# Fitting a minibinder to a bacterial histidine kinase

The surface covered by this binder belongs to a bacterial histidine kinase, of which the sequence below may be a single domain. It consists of a patch of β-strand, an adjoining loop and flanking helices, with many arginines set among hydrophobic and aromatic side chains. The binder, 81 residues long, meets it with an N-terminal loop, three helices and their connecting loops.

Target sequence: MITEIQTDVYRRIVEQTNDAIIFADREGIIRIWNQGAESVFGFPAEEVLGKSLDVIIPEELRKRHWEGYSKAVAKGRTRAGDRVMATRALHKDGSRLYVDMSFAVIVDDSGHTEGALAIGRNITERYLADKALRKHVAEPEIKGKSSE

Starting binder: SGYYFLTPRQLAKGDVSDEFLDMIEGGADDEEYYENLLYTVRVFAARGKLTPEIVAALRKAIKDRPKEWRDELEAVIRAAQ

The two are predicted to dock like this:
Amino acid sequence: MITEIQTDVYRRIVEQTNDAIIFADREGIIRIWNQGAESVFGFPAEEVLGKSLDVIIPEELRKRHWEGYSKAVAKGRTRAGDRVMATRALHKDGSRLYVDMSFAVIVDDSGHTEGALAIGRNITERYLADKALRKHVAEPEIKGKSSE
Amino acid sequence: SGYYFLTPRQLAKGDVSDEFLDMIEGGADDEEYYENLLYTVRVFAARGKLTPEIVAALRKAIKDRPKEWRDELEAVIRAAQ
Repeated sequence: MITEIQTDVYRRIVEQTNDAIIFADREGIIRIWNQGAESVFGFPAEEVLGKSLDVIIPEELRKRHWEGYSKAVAKGRTRAGDRVMATRALHKDGSRLYVDMSFAVIVDDSGHTEGALAIGRNITERYLADKALRKHVAEPEIKGKSSE
Repeated sequence: SGYYFLTPRQLAKGDVSDEFLDMIEGGADDEEYYENLLYTVRVFAARGKLTPEIVAALRKAIKDRPKEWRDELEAVIRAAQ
């Protein structure tokens, strides 16, 4: 019937989407990692399935990440809701990535949290170019140009 | 996730006060985060958008950070008042 065809298409949509799609359970263990995530982060799914999200989180950011993750799981939602936010991450080769991420907590019909979904696009080149441009605008003037 | 930034393009879009509060609350302890925080504060100051809520959140977030960072941020806040 149409339901079996629809279920197969949903699986293909997740797998074939160019954006990174990551699902992690309540403990932050990666359970879904699509081809988009392989492309953005450089890890094949078989290397990261069953592992912590730590693999893509810079070490200096992990404490605050897990504090926020725990709160979102406990509340069944994030403070930002559905907003897209630029997030710092790591590529498999150790290089720094900047990714526009949308986060959602996945909750079953009984209100129990199953985990968190992240959908993202790599914005590293654009972000770094824009950041370099803002440096020229935001640099303070020295006294010689301002007689205050 | 508490390590994200407002990008220059997001800042250009207009009222992003809720996004900024999320950035402040989720803040990291590294120099890159601080540089982006300070830049964003300067943009909000220039627009007249440093509300009491944002100022309170900023002061709370930096109270345990290096004195150099606190002093620099406070100077921008005071200059905007």

Every structure and binding outcome here is a prediction, with no experimental measurement behind it. Each mutant is built on, and compared with, the best design so far, called the template. Mutations always refer to the binder.

## The N-terminal loop and the helices behind it

The first mutant is Tyr3Glu/Asp18Glu. Tyr3, in the N-terminal loop, rests against the target's Leu61, His65 and Thr87 and hydrogen-bonds to His65, while Asp18, in helix 2, only grazes target Arg83. With Tyr3Glu/Asp18Glu, the modelled complex seems more tightly bound, and the mutant becomes the template.

Glu3 gives up His65 but keeps Leu61, hydrogen-bonds to Thr87 and forms a salt bridge with target Arg88. Glu18 remains peripheral, and binder Glu25 loses a salt bridge to target Arg79. An acid placed beside Arg88 is the likelier source of the gain, although the two mutations are not separated here.

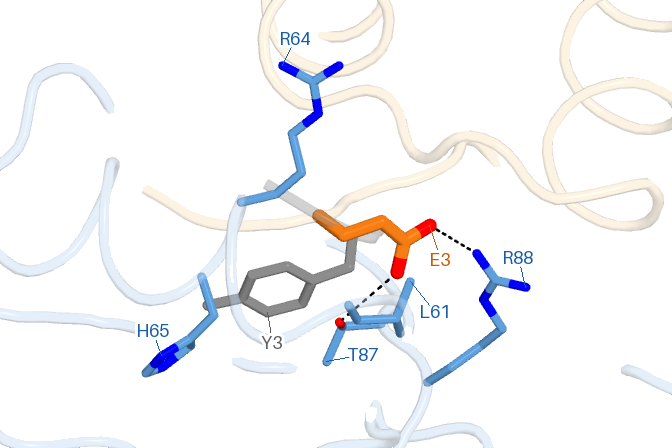
Tyr3Glu beside target Leu61, His65, Thr87 and Arg88, with the old side chain in gray, the new one in orange and target residues in blue. Dashes in these pictures mark polar contacts in a single prediction; only those that persist from model to model count as bonds in the text.

In Tyr4Arg/Arg42Met, the loop residue Tyr4 starts out lying against target Met85, and Arg42, in helix 3, has no lasting contact with the target. This variant is predicted to be a strongly affinity-reducing change and is discarded. No reliable binding mode emerges, so there are no new contacts to inspect. A positive charge may be poorly suited to a hydrophobic patch bordered by arginines, but an effect of Arg42Met cannot be excluded.

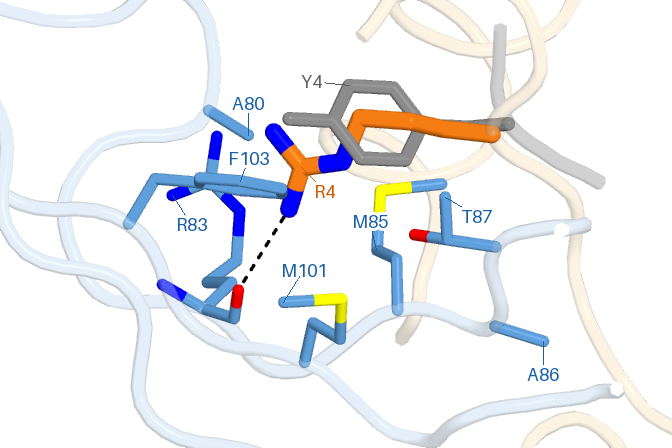
Tyr4Arg near target Ala80, Arg83, Met85, Thr87 and Phe103.

Glu19Gly/Glu32Asp/Arg42Gln changes Arg42 along with two interface acids. Glu19, in helix 2, lies against the target's Arg83 and Met85. Glu32, in helix 3, forms salt bridges with the target's Arg88, Arg96 and Lys131, and both packs against and hydrogen-bonds to its Tyr98. The combination is predicted to disfavor binding heavily, and the template stays.

Again the binder cannot be placed with confidence. Glycine removes a side chain and tends to destabilize helices, while aspartate may be too short to reach the partners of Glu32. Any of the three mutations could contribute.

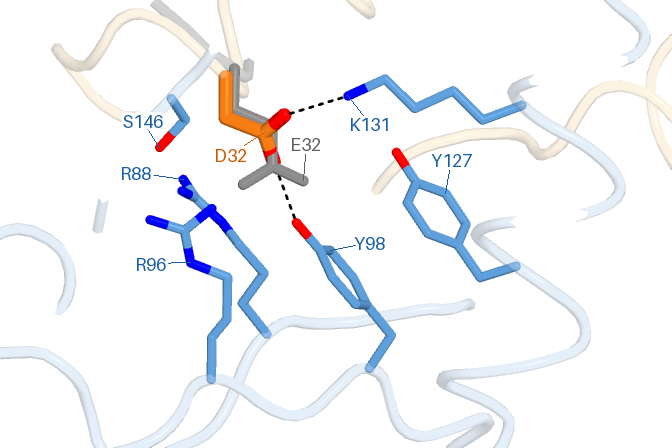
Glu32Asp among target Arg88, Arg96, Tyr98, Tyr127 and Lys131.

## Helices 1 and 3 at the strands and the Tyr127 helix

Gln10His alters a helix 1 residue that hydrogen-bonds to the backbone of target Val84. Under this variant, interaction with the target is expected to be favored, and His10 enters the template.

The imidazole lies against the target's Met85 and Ala86 and hydrogen-bonds to its Asp100. Elsewhere, binder Glu19 gains a salt bridge with target Arg83, while Glu3 loses its bridge to Arg88 and its backbone bond to Thr87. Histidine probably suits this site because one compact ring supplies both a flat packing surface and a hydrogen-bond donor.

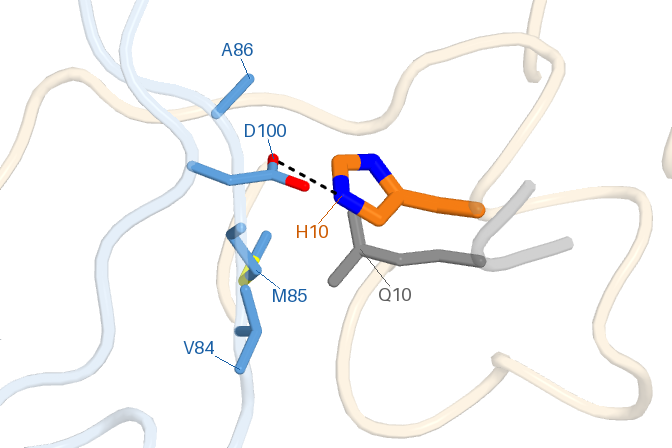
Gln10His against target Val84, Met85, Ala86 and Asp100.

Next comes Glu19Tyr/Asn36Asp. Glu19 now combines its packing with the bridge to target Arg83, and Asn36, in helix 3, hydrogen-bonds to the target's Tyr127 and Arg134. Relative to the template, the pair greatly weakens the predicted association and is set aside.

Tyr19 still touches Arg83 and Met85 but cannot form the salt bridge. Asp36 keeps the bond to Tyr127 and pairs with the target's Arg88, Lys131 and Arg134, while binder Thr7 and Glu32 lose contacts with Tyr127. New ion pairs evidently do not guarantee a better complex.

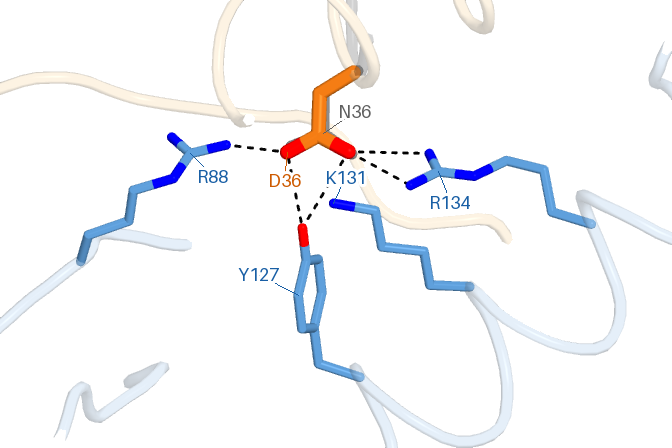
Asn36Asp, from the double mutant, with target Arg88, Tyr127, Lys131 and Arg134.

Asn36Asp alone replaces the neutral amide that bonds to target Tyr127 and Arg134, leaving Glu19 intact. With this mutation, the computed complex seems more loosely bound, though the drop is smaller than for the pair, and Asn36 is retained.

Asp36 holds on to Tyr127 and forms a salt bridge with Arg134, so its own contacts do not explain the loss. Binder Thr7 again leaves Tyr127, and Gly27 loses its backbone bond to target Arg64. Possibly a carboxylate costs more to strip of water here than it recovers by pairing.

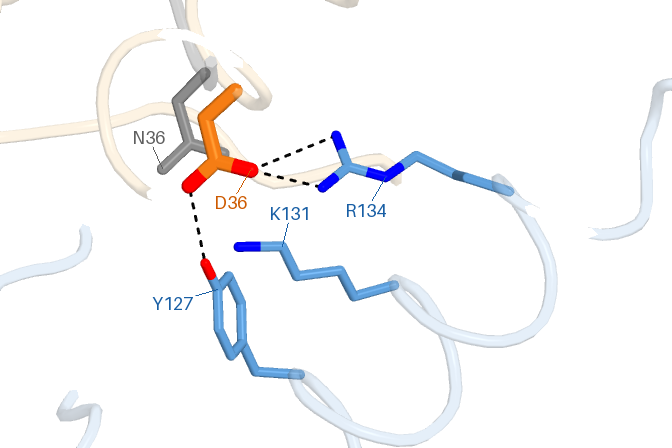
Asn36Asp alone, beside target Tyr127, Lys131 and Arg134.

## Helix 2 and position 4 around the target's Met85

Glu18Asp restores the starting residue at a position that now leans on target Arg83. It is predicted to be an affinity-neutral change, and the template keeps Glu18. The shorter acid merely brushes target Arg79. Side-chain length seems to matter little at this edge, which supports Tyr3Glu as the useful part of the first mutant.

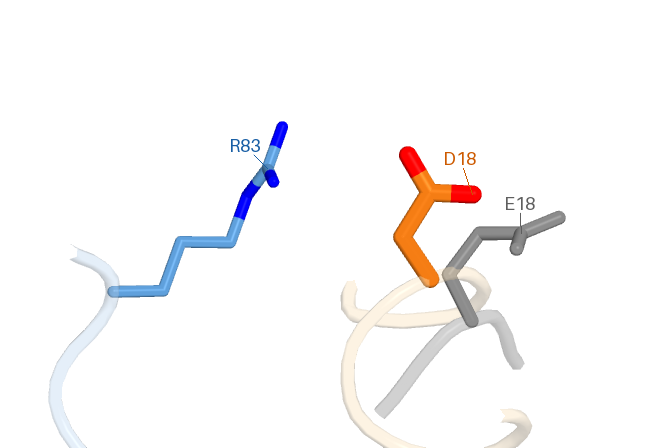
Glu18Asp near target Arg83.

Tyr4Met/Gly14Pro/Asp22Leu involves three segments of the binder. Tyr4 lies on the target's Met85 and Thr87, and Gly14 sits in a loop without steady target contact. Asp22, in helix 2, touches the target's Arg79 and Ala80 and forms a salt bridge with Arg79. Together these mutations are predicted to favor binding, and all three join the template.

Met4 and Leu22 both settle against target Ala80 and Met85, with Leu22 also lying along Arg79. Binder Glu3 recovers its links to target Thr87 and Arg88. A small hydrophobic cluster plausibly outweighs an exposed salt bridge, and Pro14, still away from the target, may stiffen its loop. The individual contributions are unresolved.

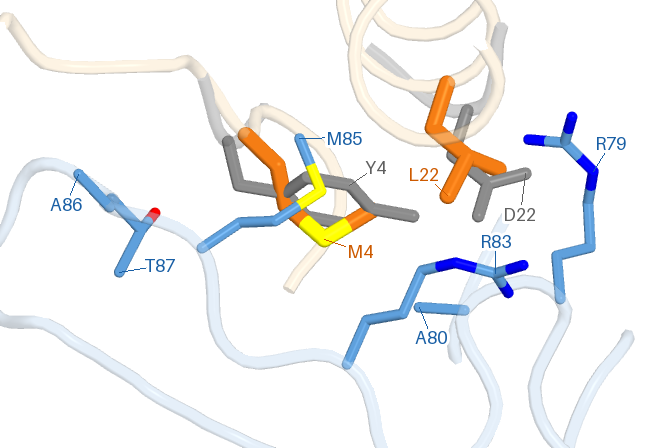
Asp22Leu and Tyr4Met around target Arg79, Ala80, Arg83 and Met85.

Met4Leu puts a branched side chain in place of the methionine that touches target Ala80 and Met85. Under this variant, the predicted interaction is essentially unaffected, so Met4 stays. Leucine keeps Met85 but loses Ala80, suggesting that covering Met85 matters more than the exact shape of the side chain.

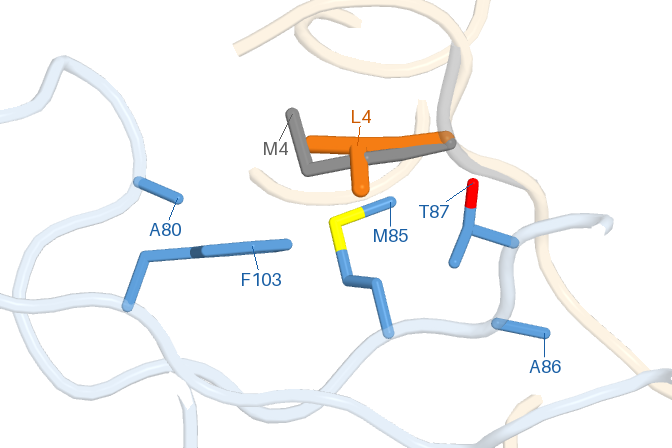
Met4Leu near target Ala80, Met85, Thr87 and Phe103.

Glu19Tyr, now on its own, replaces the acid that lies on target Arg83 and Met85 and pairs with Arg83. Relative to the template, it weakens the modelled association and is not adopted.

The ring touches both target residues, but the salt bridge is gone. Small losses appear elsewhere, as binder Met4 leaves target Ala80 and Thr7 leaves Tyr127. Glutamate probably fits better because its methylene groups provide packing while its tip balances the arginine's charge.

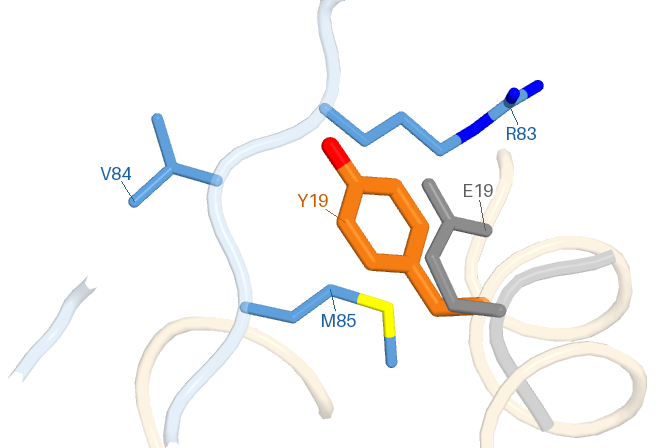
Glu19Tyr against target Arg83, Val84 and Met85.

Met4Tyr/Glu19Tyr/Glu25Ala combines that substitution with changes to Met4, on target Ala80 and Met85, and to Glu25, a helix 2 residue that again lies along target Arg79 and forms a salt bridge with it. With these mutations, the predicted complex seems more loosely bound, and the template stands.

Tyr4 preserves the contacts of methionine, but Tyr19 lacks the bridge to Arg83 and Ala25 scarcely reaches Arg79. Binder Glu18 takes up a salt bridge with Arg83, which apparently does not make up for the two missing acids.

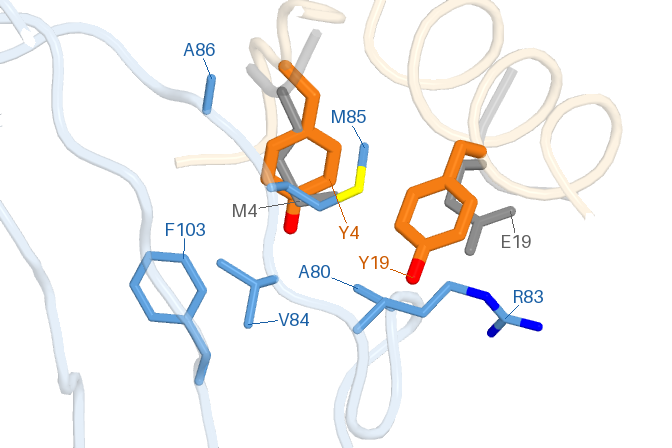
Met4Tyr and Glu19Tyr, from the triple mutant, around target Ala80, Arg83, Met85 and Phe103.

Glu25Ala by itself removes the side chain paired with target Arg79. This variant is predicted to be a severely affinity-reducing change and is rejected.

The model finds no dependable pose. Since Asp22Leu removed another acidic partner of Arg79, the template may rely heavily on Glu25. The preceding triple mutant also carries Ala25 and suffers less, however, so the size of the penalty depends on context in a way the contacts do not explain.

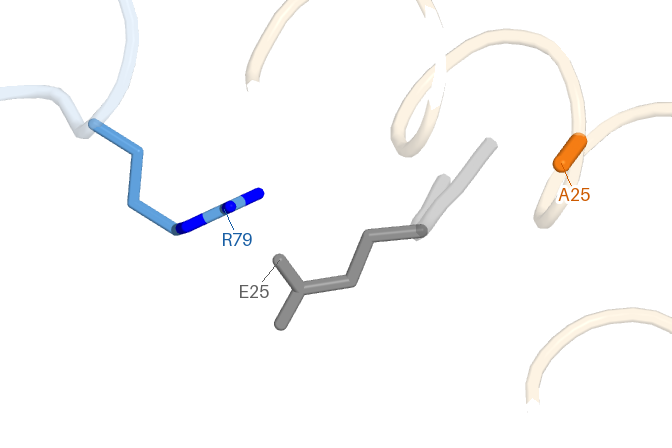
Glu25Ala, laid onto the template's pose, beside target Arg79.

Glu18Asp/Glu19Tyr changes neighboring acids, of which Glu18 only skims target Arg83 while Glu19 pairs with it and touches Met85. The double mutation is expected to disfavor binding and is not carried forward.

Asp18 and binder Asp15 both form salt bridges with Arg83, and Tyr19 keeps its packing. However, binder Met4, Leu6 and His10 lose contacts with target Ala80, Met85 and Ala86, respectively. Supplying charge from nearby positions does not seem to replace a glutamate at position 19.

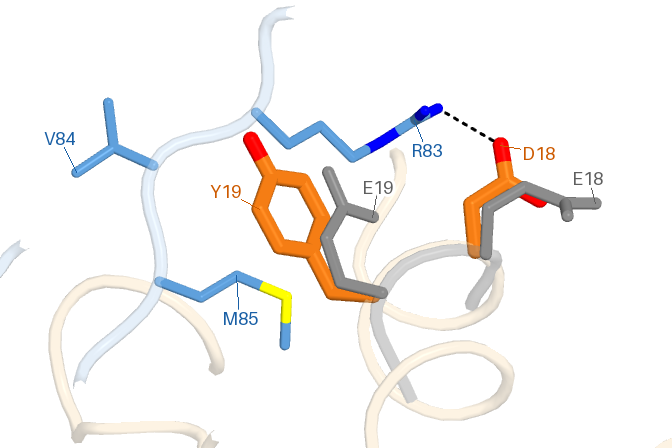
Glu18Asp and Glu19Tyr near target Arg83, Val84 and Met85.

## The rim at Arg126 and the wider interface

Arg9Ala shortens a helix 1 residue that rests against target Arg126, with the two positive charges close together. Under this variant, interaction with the target is predicted to be about unchanged, and Arg9 remains. Alanine makes no steady contact, and binder Glu35 loses its salt bridge with target Lys131. Relief from repulsion may roughly cancel the lost contacts.

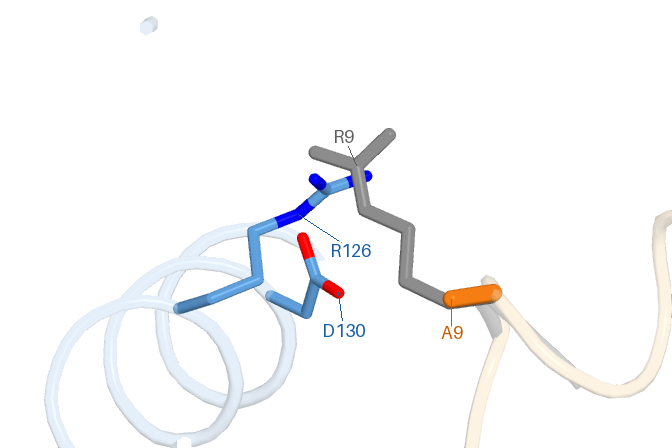
Arg9Ala near target Arg126 and Asp130.

Met4Tyr/Glu19Tyr places rings at two positions touching target Met85, where Met4 also reaches Ala80 and Glu19 pairs with Arg83. Relative to the template, it weakens the computed association and is dropped.

Both tyrosines touch Met85, but the Ala80 contact and the Arg83 bridge disappear, as does the bond from binder His10 to target Asp100. Glu19Tyr alone gives a similar outcome, so little can be concluded about Tyr4.

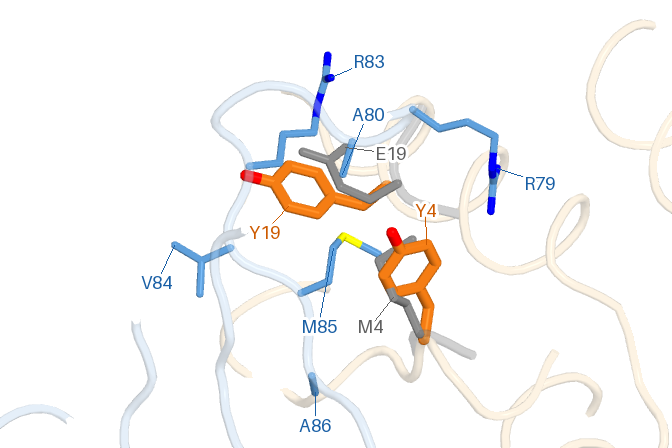
Met4Tyr and Glu19Tyr around target Arg79, Ala80, Arg83 and Met85.

Met4Tyr/Glu18Asp/Glu25Ala leaves Glu19 in place and alters the residues on target Ala80 and Met85, at the fringe of Arg83 and paired with Arg79, respectively. With this combination, the modelled complex seems far more loosely bound, and the template is kept.

The binder shifts on the target. Tyr4 now lies on target Met85, Thr87 and Phe103, while Asp18 and Ala25 make no steady contact. Binder Glu3 loses its bridge to target Arg88, and Glu19 no longer packs against Arg83. Given its effect alone, Glu25Ala is the leading suspect.

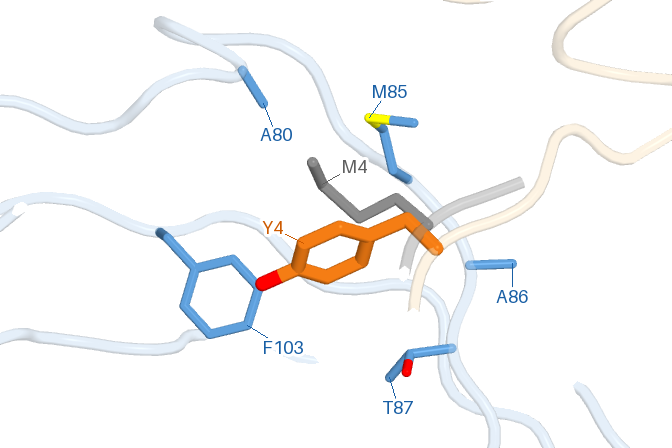
Met4Tyr, from the triple mutant, near target Met85, Thr87 and Phe103.

Glu18Asp/Glu25Ala/Asn36Asp changes the marginal contact with target Arg83, the salt bridge to Arg79 and the hydrogen bonds to Tyr127 and Arg134. It is predicted to be a sharply affinity-reducing change and is not kept. No credible pose is obtained, consistent with the separate penalties of Glu25Ala and Asn36Asp.

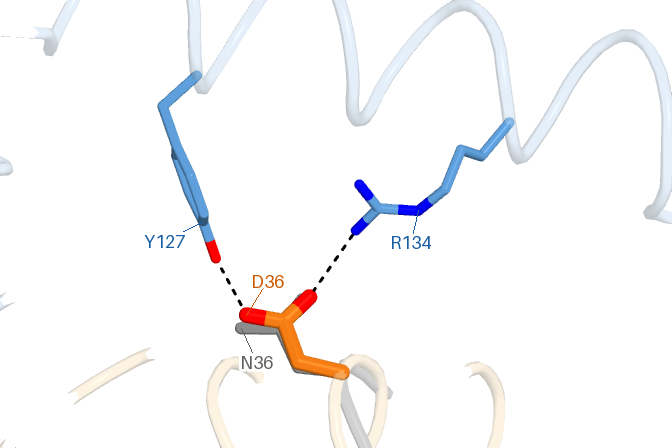
Asn36Asp, from the triple mutant, beside target Tyr127 and Arg134.

## The interface as a whole

The best design carries Tyr3Glu/Tyr4Met/Gln10His/Gly14Pro/Asp18Glu/Asp22Leu. Its interface is modelled with confidence, and its predicted binding is far better than that of the starting binder.

Final binder: SGEMFLTPRHLAKPDVSEEFLLMIEGGADDEEYYENLLYTVRVFAARGKLTPEIVAALRKAIKDRPKEWRDELEAVIRAAQ

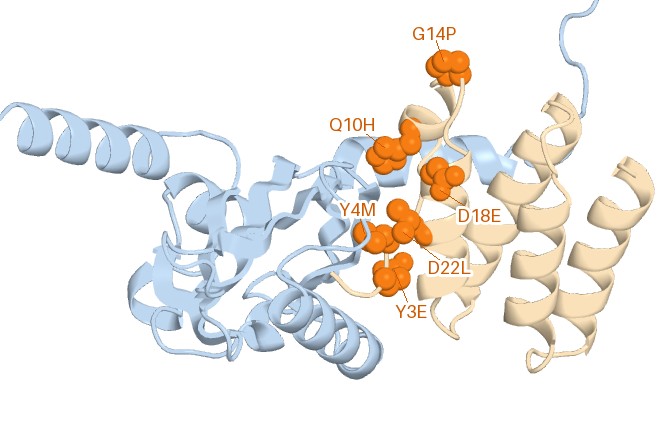
The final complex, with the target in pale blue, the binder in pale orange and side chains that differ from the start as orange spheres.

The predictions favor a hydrophobic center on target Ala80 and Met85, surrounded by well-placed acids. In that center, binder position 4 takes methionine or leucine, and Leu22 belongs to the best combination. His10 packs on the target's strand and bonds to its Asp100. Glu19 and Glu25 have the clearest support among the acids, facing target Arg83 and Arg79, while Glu3 probably helps at Arg88. Binder Phe5, whose backbone pairs with target Ala86, and Glu32, between target Arg88, Tyr98 and Lys131, persist throughout the improved designs, though neither is tested alone.

The predictions argue against tyrosine at binder position 19, alanine at 25 and aspartate at 36, where neutral asparagine is preferred even beside an arginine. Arginine at 4, glycine at 19, aspartate at 32 and replacements of Arg42, which reaches target Glu139 in the final model, deserve caution, although they appear only in combinations. Binder positions 9 and 18 tolerate the substitutions tried and seem to offer the most freedom.